A minibinder against a rhodanese domain-containing protein from Bdelloidea

The surface that the binder covered on this rhodanese domain-containing protein from Bdelloidea was part helix and part loop, with nonpolar side chains lying among charged and polar ones. The binder, a chain of 63 residues, laid two helices against it. All structures and outcomes here were computed rather than measured, so every effect on binding is a prediction.

Target sequence, possibly one domain of the protein: MNISKWFIRSDEILSIKNFYLLNITSDITNDIETDKNNNYWKYCSFDEIKEKLLNKYHISQETFIVLYTKEKLMMAARFAWLLYWIGCKNIKILIEKIDPSLFMRNFSQISNLPNIPLRPNVRLTCDQLSNEFLSLTTKFIDVRTYKEYSGEITGYSYVRHSGHIPNFQYDPLNGIYGEINGDITWNELEEYLKMMSKINIYDKNMKKIIYMCGTGWRASLAAIFAEVLNLADTITVLDSGWFEWSERYLE

Starting binder sequence: FTESDITSDDDRELYEMFLRFFKRRRERYRAGEGDSSSKIANMTDDDIKAKVLRIMREYIENR

This is the structural model for those sequences.
Amino acid sequence: MNISKWFIRSDEILSIKNFYLLNITSDITNDIETDKNNNYWKYCSFDEIKEKLLNKYHISQETFIVLYTKEKLMMAARFAWLLYWIGCKNIKILIEKIDPSLFMRNFSQISNLPNIPLRPNVRLTCDQLSNEFLSLTTKFIDVRTYKEYSGEITGYSYVRHSGHIPNFQYDPLNGIYGEINGDITWNELEEYLKMMSKINIYDKNMKKIIYMCGTGWRASLAAIFAEVLNLADTITVLDSGWFEWSERYLE
Amino acid sequence: FTESDITSDDDRELYEMFLRFFKRRRERYRAGEGDSSSKIANMTDDDIKAKVLRIMREYIENR
Repeated sequence: MNISKWFIRSDEILSIKNFYLLNITSDITNDIETDKNNNYWKYCSFDEIKEKLLNKYHISQETFIVLYTKEKLMMAARFAWLLYWIGCKNIKILIEKIDPSLFMRNFSQISNLPNIPLRPNVRLTCDQLSNEFLSLTTKFIDVRTYKEYSGEITGYSYVRHSGHIPNFQYDPLNGIYGEINGDITWNELEEYLKMMSKINIYDKNMKKIIYMCGTGWRASLAAIFAEVLNLADTITVLDSGWFEWSERYLE
Repeated sequence: FTESDITSDDDRELYEMFLRFFKRRRERYRAGEGDSSSKIANMTDDDIKAKVLRIMREYIENR
């Protein structure tokens, strides 16, 4: 288990000469997504994302990126997963509460990003999903609440259908996601990850795990935890989860 | 579903880890390191046990 691969402490940041701290809000996370009425909160087109990252956020492939949020960790996780999919080399989430104005933002005016996403296998769209169901070495995990998974509620005001995607297994740690997605200490993160490593839902012979939720935020956080734990050769997020799948395949 | 339905050593260990996790978070929130008006800050030991038993039931029944 290597938490430092994806997470950083505030005192560790001081040893990094050149870093970029981005304060994540829901607006910033939504800025790299399509709106719910057009394309189900999926990531924007790669060209549009590249333009925004380079010109609006000043993020390049080599940037040491520190993501911080006063809101929900899943917002930072969704943005981090985008950067990972593209091929950014140094992506860290800061979980400690700080005053972000205390950190200077120094960044080169010359920026570059790959011409194509360098980690294409960490993102899956609904049209690609049926091919994955044939795999005997792929695990399919729904990280929504039990009420959402069971069909008792839809979970979102703009989602018309209740239920879950066939073949997806309910994640038993969903009862804790409210605690993890909120205010968390480093010690609590370590303890949560130890619990996650002990559940039998993650067969250690699996080559791939595909996470899904309502859109992709909770699933991105779960995917980052699975990456820290090295639970499979490939960790993938279904973009954009139940919202898109149910609209496309249920009538 | 009760505590007696948790029969394997591995499941018992996981159950105890969940109990400690929620109890530690409750104490942190009560001590002012989080929102002291939150639901977790006001949960009794029995409330936490019931929450954890529900998590364990869902885990055991869906694996």

At the start, helix 1 of the binder ran from target K198 and M195 past E191 and E188 to the loop bearing D183. The end of helix 2 lay near target Y146, Y170, P172 and N200. Residues numbered up to 63 below belong to the binder, and all higher numbers to the target. Each variant was made from, and compared with, the parent sequence, meaning the best design up to that point.

1. Y59N changed a tyrosine near the end of helix 2, which had rested against target P172 and I199 and hydrogen-bonded to N200. The predicted effect was positive, and the edit entered the parent sequence. The asparagine lay against I199 and N200, with hydrogen bonding that involved both its own backbone and that of N200. Elsewhere, binder L14 reached target K198, F21 exchanged E191 for Y192, and I55 moved from G175 to I176, while E13 lost its salt bridge to K198. A small amide may have suited this loop better than a bulky ring, letting both helices settle differently.

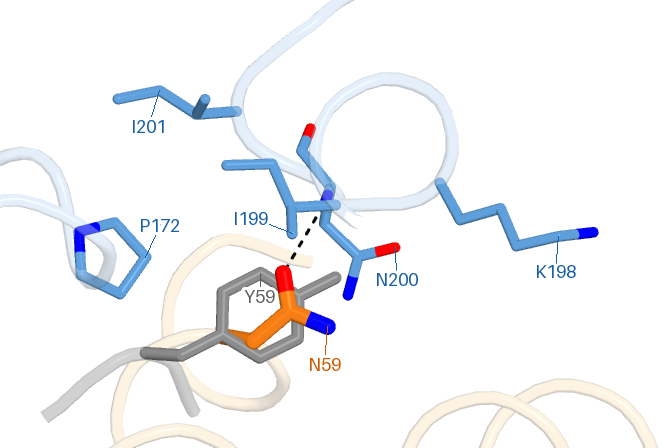
Y59N beside target P172, I199 and N200, with the old side chain in gray, the new one in orange and target residues in blue. Here and below, any dashes link polar atoms that lie close in one sampled model; a bond that most other predictions lack is treated as absent in the text.

2. R25L/E58P/N59M altered both helices. R25 had formed a salt bridge with target E188 and hydrogen bonds to the backbone of E179 and D183, E58 had touched Y170 and P172, and N59 had engaged I199 and N200. The variant was predicted to destabilize the complex severely and was dropped. It could not be placed reliably on the target, so its contacts were unknown. Leucine and methionine cannot reproduce the side-chain hydrogen bonds they replaced, and proline tends to disrupt a helix, so any of the edits could have contributed.

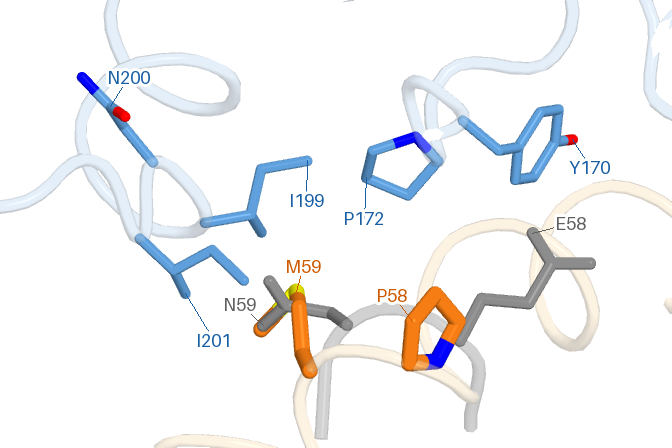
N59M and E58P with target Y170, P172, I199 and N200.

3. F21Y/R25L/R28N changed successive turns of helix 1. F21 had lain against target E188, Y192 and M195, R25 had paired with E188 and nearby backbone, and R28 had formed salt bridges with D183 and E188. These edits were expected to reduce affinity greatly, and none was kept. The binder shifted, leaving Y21 against I176, Y192 and M195, L25 against E179, and N28 only grazing N181. New salt bridges formed to target K194 and K198, but binder F18 and F22 lost I176. Removing both arginines from an acidic patch was a plausible cause, although the added hydroxyl at position 21 could also have mattered.

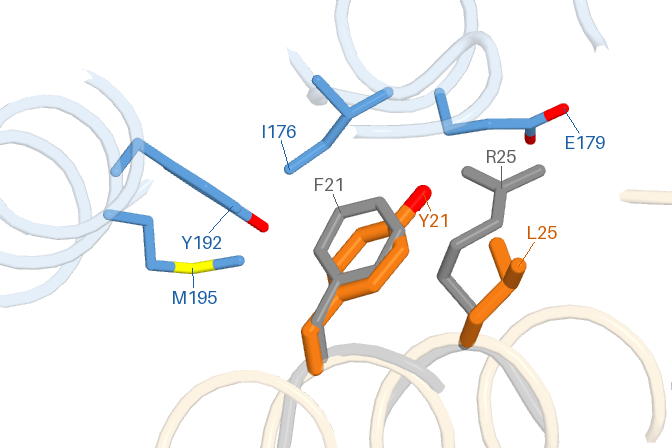
F21Y and R25L with target I176, E179, Y192 and M195, the old binder superimposed on the new pose.

4. R25Y/E33N/N62Y replaced the same arginine facing target E188, along with two marginal residues: E33, in the binder's loop near target D183, and N62, which skimmed the surface around Y170 and I201. The predicted effect was strongly negative, and the parent sequence stood. Y25 still touched E188 and hydrogen-bonded to the backbone of N181, while Y62 met P172 and the backbone of Y170. N33 had no lasting partner, and binder F18 and I55 lost I176. The new contacts perhaps could not make up for the arginine's charge, though that edit was not tested alone.

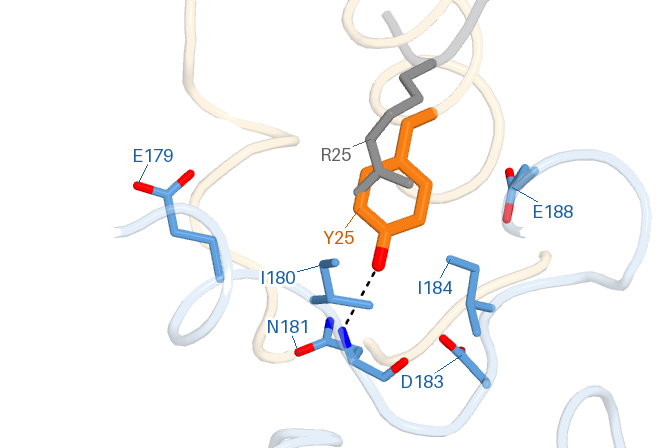
R25Y among target E179, N181, D183 and E188.

5. N62Q lengthened the amide at the end of helix 2, where asparagine had only brushed target Q169, Y170, P172, N200 and I201. Predicted binding was essentially unchanged, and the variant was not adopted. Glutamine hydrogen-bonded to the backbone of Y170 and rested on P172 and I201. The extra reach evidently allowed closer contact, but at a chain end the cost of ordering a longer side chain may have offset it.

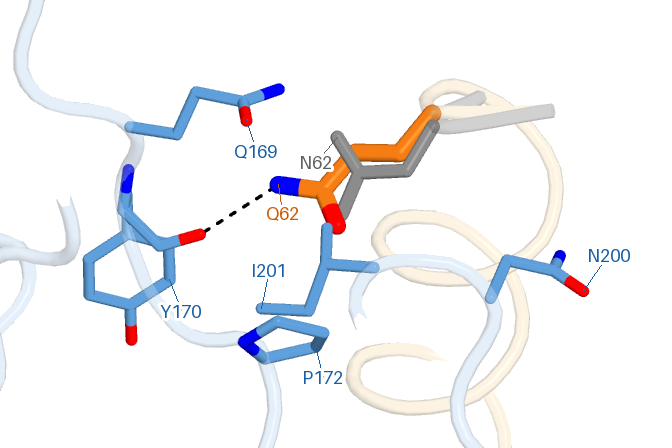
N62Q beside target Q169, Y170, P172 and I201.

6. Y29F/E58L/N62Q combined that glutamine with edits at Y29, which had grazed target D183 from helix 1, and E58, which had lain against Y170 and P172. Together they were predicted to boost binding, and all three passed into the parent sequence. F29 settled against D183, L58 touched Y146, Y170, P172 and N174, and Q62 again bonded to the backbone of Y170. Binder I55 also gained L173, although helix 1 gave up some contact with I176 and E179. Leucine probably suited the tyrosine and proline rings better than a carboxylate did. Since N62Q alone had been neutral, the gain likely required at least one of the other edits, but their shares could not be separated.

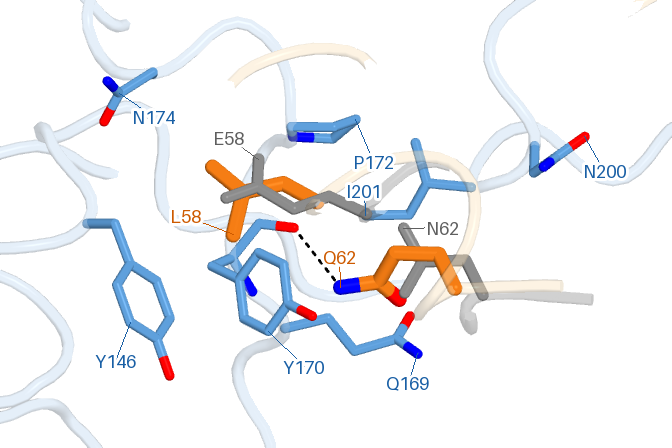
E58L and N62Q with target Y146, Y170, P172, N174 and I201.

7. F21Q/R24M/E33Q replaced the ring lying against target E188, Y192 and M195, the arginine paired with E191, and the loop glutamate near D183. The combination was expected to hurt binding badly and was discarded. With the binder displaced, Q21 hydrogen-bonded to E191 and Y192, M24 touched E188, and Q33 scarcely reached N181. Binder M17, F18 and F22 lost K198, I199 and I176, respectively. The new hydrogen bonds were apparently a poor exchange for aromatic packing, the E191 salt bridge, or both.

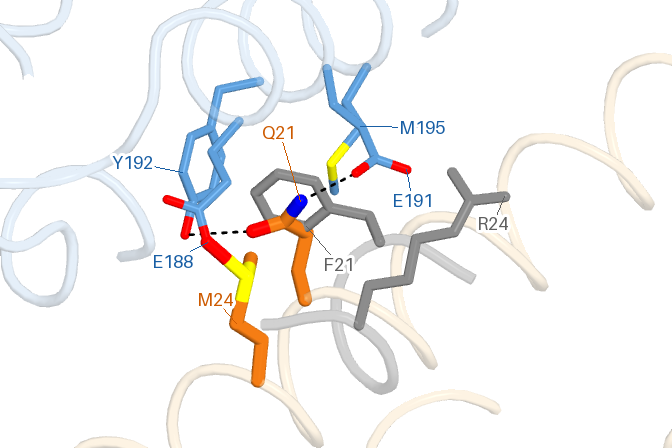
F21Q and R24M facing target E188, E191, Y192 and M195.

8. F18E put a carboxylate in the middle of helix 1, where phenylalanine had touched target L173, M195 and I199. It was predicted to diminish binding sharply and was not retained. Of those partners, glutamate kept only M195. The likely difficulty was that a charge in this nonpolar patch would lose contact with water without finding an opposite charge in return.

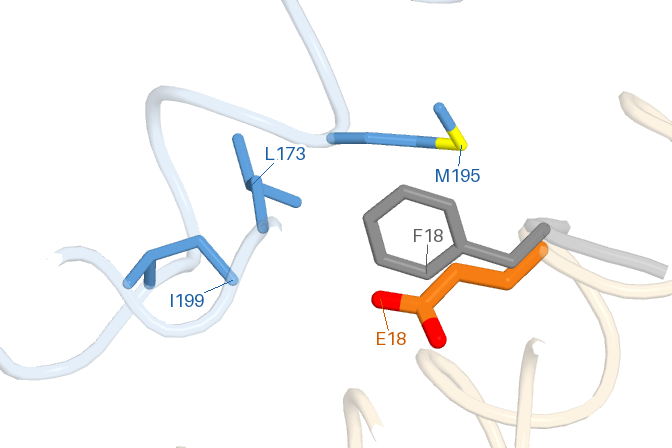
F18E beside target L173, M195 and I199.

9. F18L exchanged the same ring, with its contacts to target L173, M195 and I199, for a smaller aliphatic side chain. The predicted effect was neutral, so the parent sequence kept F18. Leucine also touched only M195, and neighboring contacts were traded: binder E13 regained its salt bridge to K198, for example, while K51 lost one to E179. Because leucine and glutamate kept the same partner yet fared so differently, nonpolar character seemed to matter more here than the full reach of the ring.

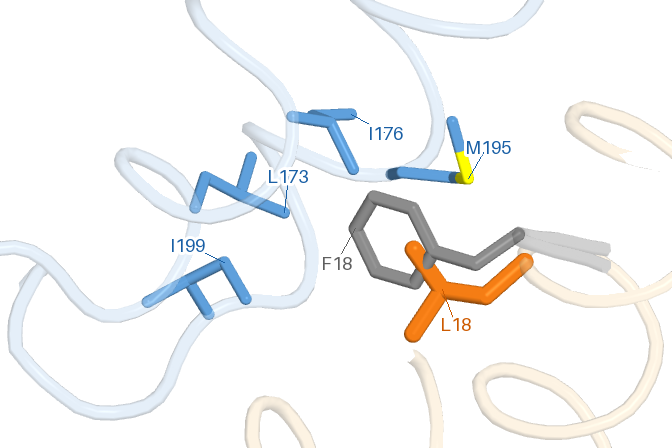
F18L beside target L173, I176, M195 and I199.

10. F18L/N42S/V52A repeated that edit and added changes at N42 in the loop and V52 in helix 2, neither of which had a stable partner on the target. Expected affinity stayed about level, and the edits were set aside. L18 again touched M195, while S42 and A52 remained outside the interface. The resemblance to F18L alone suggested that the two added edits had little influence.

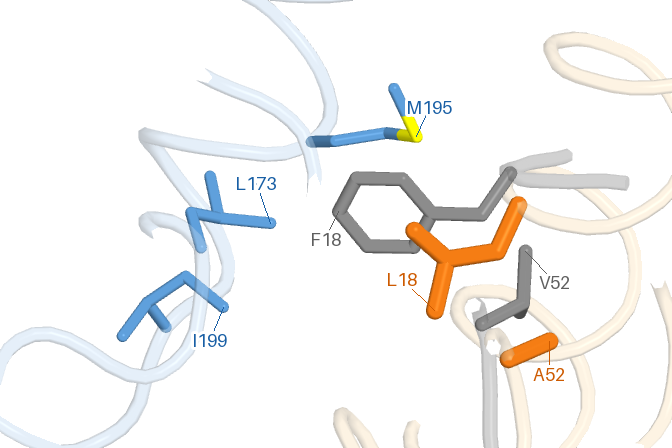
F18L and V52A, shown with target L173, M195 and I199.

11. S36T added a methyl group to a loop serine that had made no persistent contact with the target. It was predicted neither to help nor to hurt, and serine stayed. Threonine found no partner either, which probably explained the indifference.

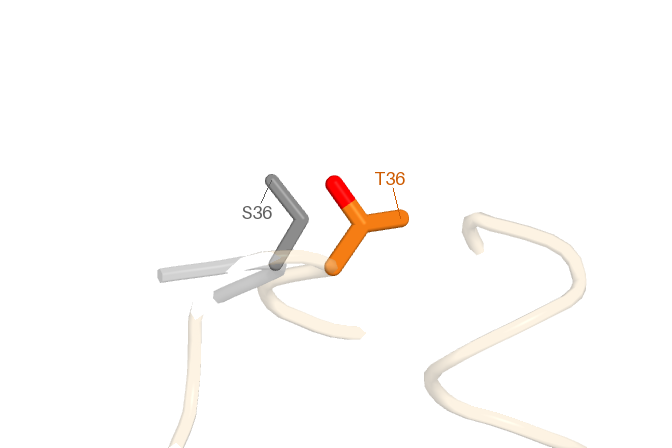
S36T, with no target residue near enough to be drawn.

12. T44S removed a methyl group from another loop residue lying outside the interface. The modeled complex was about as stable as before, and the parent sequence was retained. Serine likewise did not engage the target, and it presumably preserved whatever the hydroxyl did within the loop.

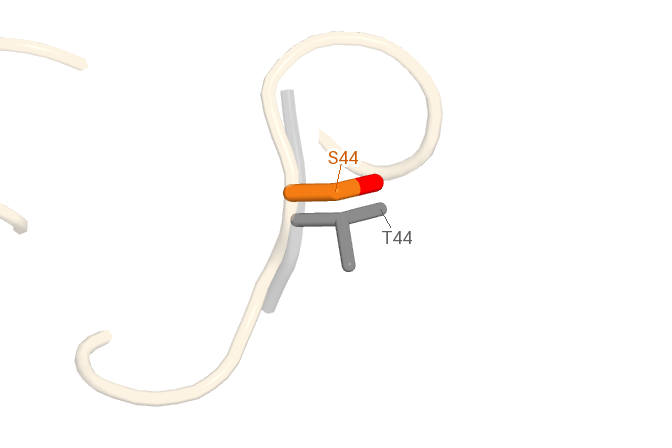
T44S, with no target residue within drawing range.

13. N42S, now on its own, shortened the loop asparagine that had lacked a regular target partner. No appreciable change in binding was predicted, and the edit was not taken up. Serine also stayed free of the target, consistent with its apparently passive role in variant 10.

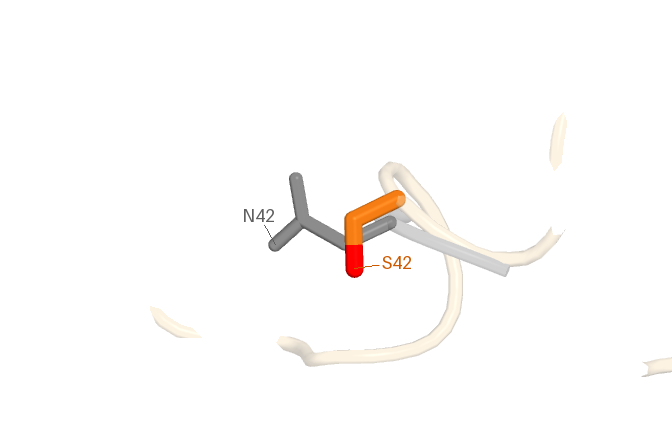
N42S, with the old binder superimposed on the new pose and no target residue close enough to show.

14. R24K exchanged one basic side chain for another on helix 1, where arginine had formed a salt bridge with target E191. The predicted effect was negligible, and R24 remained. Lysine made the same salt bridge, which suggested that a positive charge on a long, flexible chain was sufficient here without arginine's particular geometry.

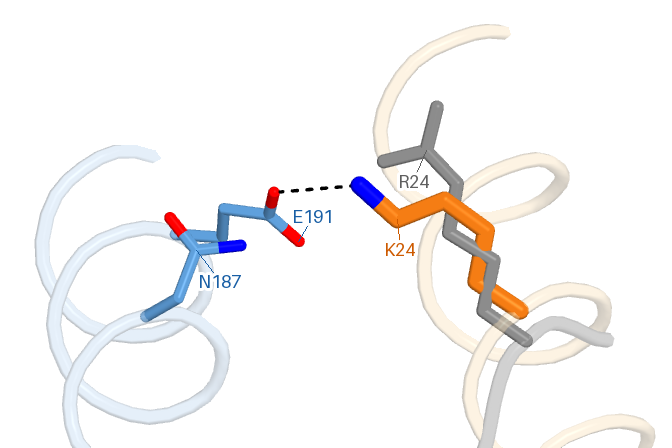
R24K near target N187 and E191.

15. M17F introduced a ring on helix 1 where methionine had lain against target K194, M195 and K198. A large reduction in affinity was expected, and the edit was rejected. Phenylalanine kept K194 and M195 but touched E191 in place of K198, which formed a salt bridge with binder E13. That modest exchange did not by itself explain the size of the effect. A rigid ring may have fitted poorly where methionine could bend along the hydrocarbon portions of the lysines.

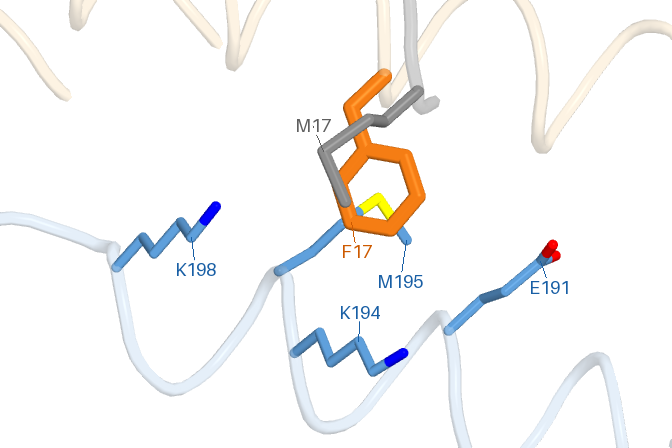
M17F among target E191, K194, M195 and K198.

16. D9P/Y15F/F18L joined the edit facing target L173, M195 and I199 to changes at two earlier helix 1 positions, neither in sustained contact with the target. Predicted binding was much the same, and the parent sequence was left as it was. P9 and F15 stayed out of the interface, and L18 once more touched only M195. Proline was probably tolerated because it lay near the start of the helix, where its lack of a backbone amide hydrogen costs little.

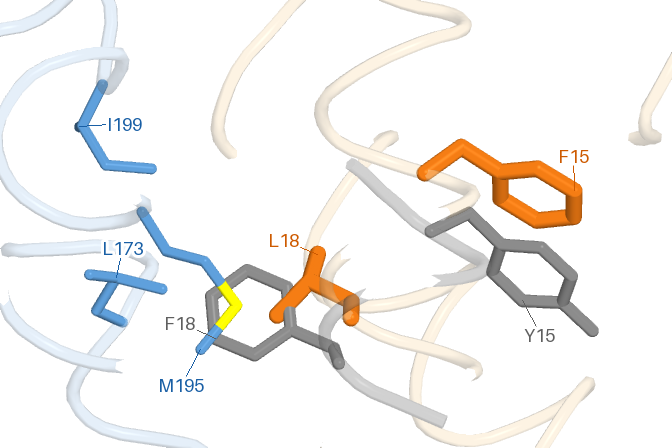
F18L and Y15F, shown with target L173, M195 and I199.

17. M17I placed a branched side chain of similar size where methionine had met target K194, M195 and K198. It was predicted to diminish binding, and methionine was kept. Isoleucine touched only M195, and binder L14 lost its own contact with that residue. Taken with M17F, this suggested that hydrophobicity alone was insufficient and that the site favored a long, unbranched, flexible chain.

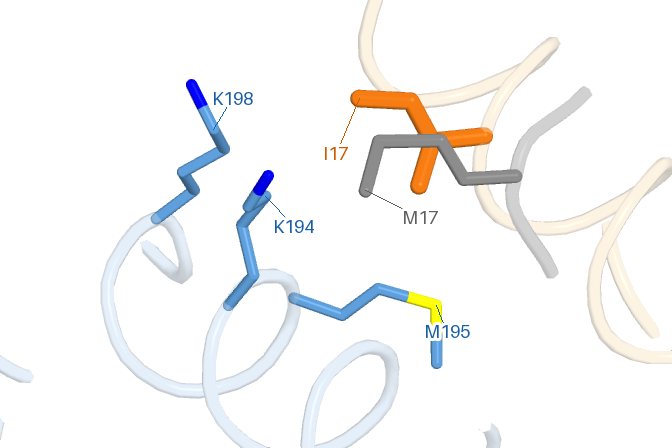
M17I beside target K194, M195 and K198.

The best design overall was variant 6, which carried Y29F/E58L/Y59N/N62Q relative to the start. It was predicted to bind far better than the starting design, and its interface was modeled with confidence.

Final binder sequence: FTESDITSDDDRELYEMFLRFFKRRRERFRAGEGDSSSKIANMTDDDIKAKVLRIMRLNIEQR

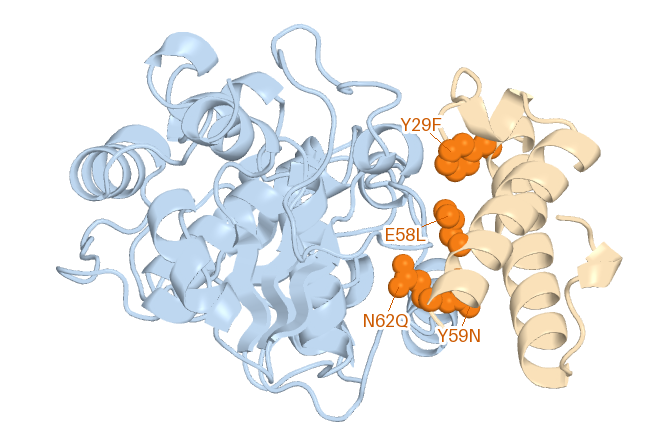
The final complex, with the target in pale blue, the binder in pale orange and the side chains that differ from the start as orange spheres.

The predictions favored a binder that surrounded target M195 with nonpolar side chains from positions 14, 17, 18 and 21, with F22 beside them on I176. Position 17 did best with methionine, ahead of both a ring and a branched chain. Position 18 accepted phenylalanine or leucine but not glutamate. Phenylalanine remained the safest choice at 21, although its more polar replacements were tried only alongside other edits. Next to this core, the predictions favored positive charge facing the target's acids: arginine or lysine at 24 for E191, and arginines at 25 and 28 for E188 and the D183 loop. Every variant lacking R25 was predicted to bind far worse, though each carried other edits too.

On helix 2, the predictions favored asparagine over tyrosine at 59, where it hydrogen-bonded to the backbone of target N200. They also favored, as a group, leucine at 58 against Y146, Y170 and P172, glutamine at 62 reaching the Y170 backbone, and phenylalanine at 29 on helix 1. Conservative edits in the binder's loop offered no predicted gain. The changes to avoid were a negative charge in the nonpolar core, a ring or branch at 17 and, on the less direct evidence of combined edits, loss of the basic side chains facing E188 and E191 or a proline at 58.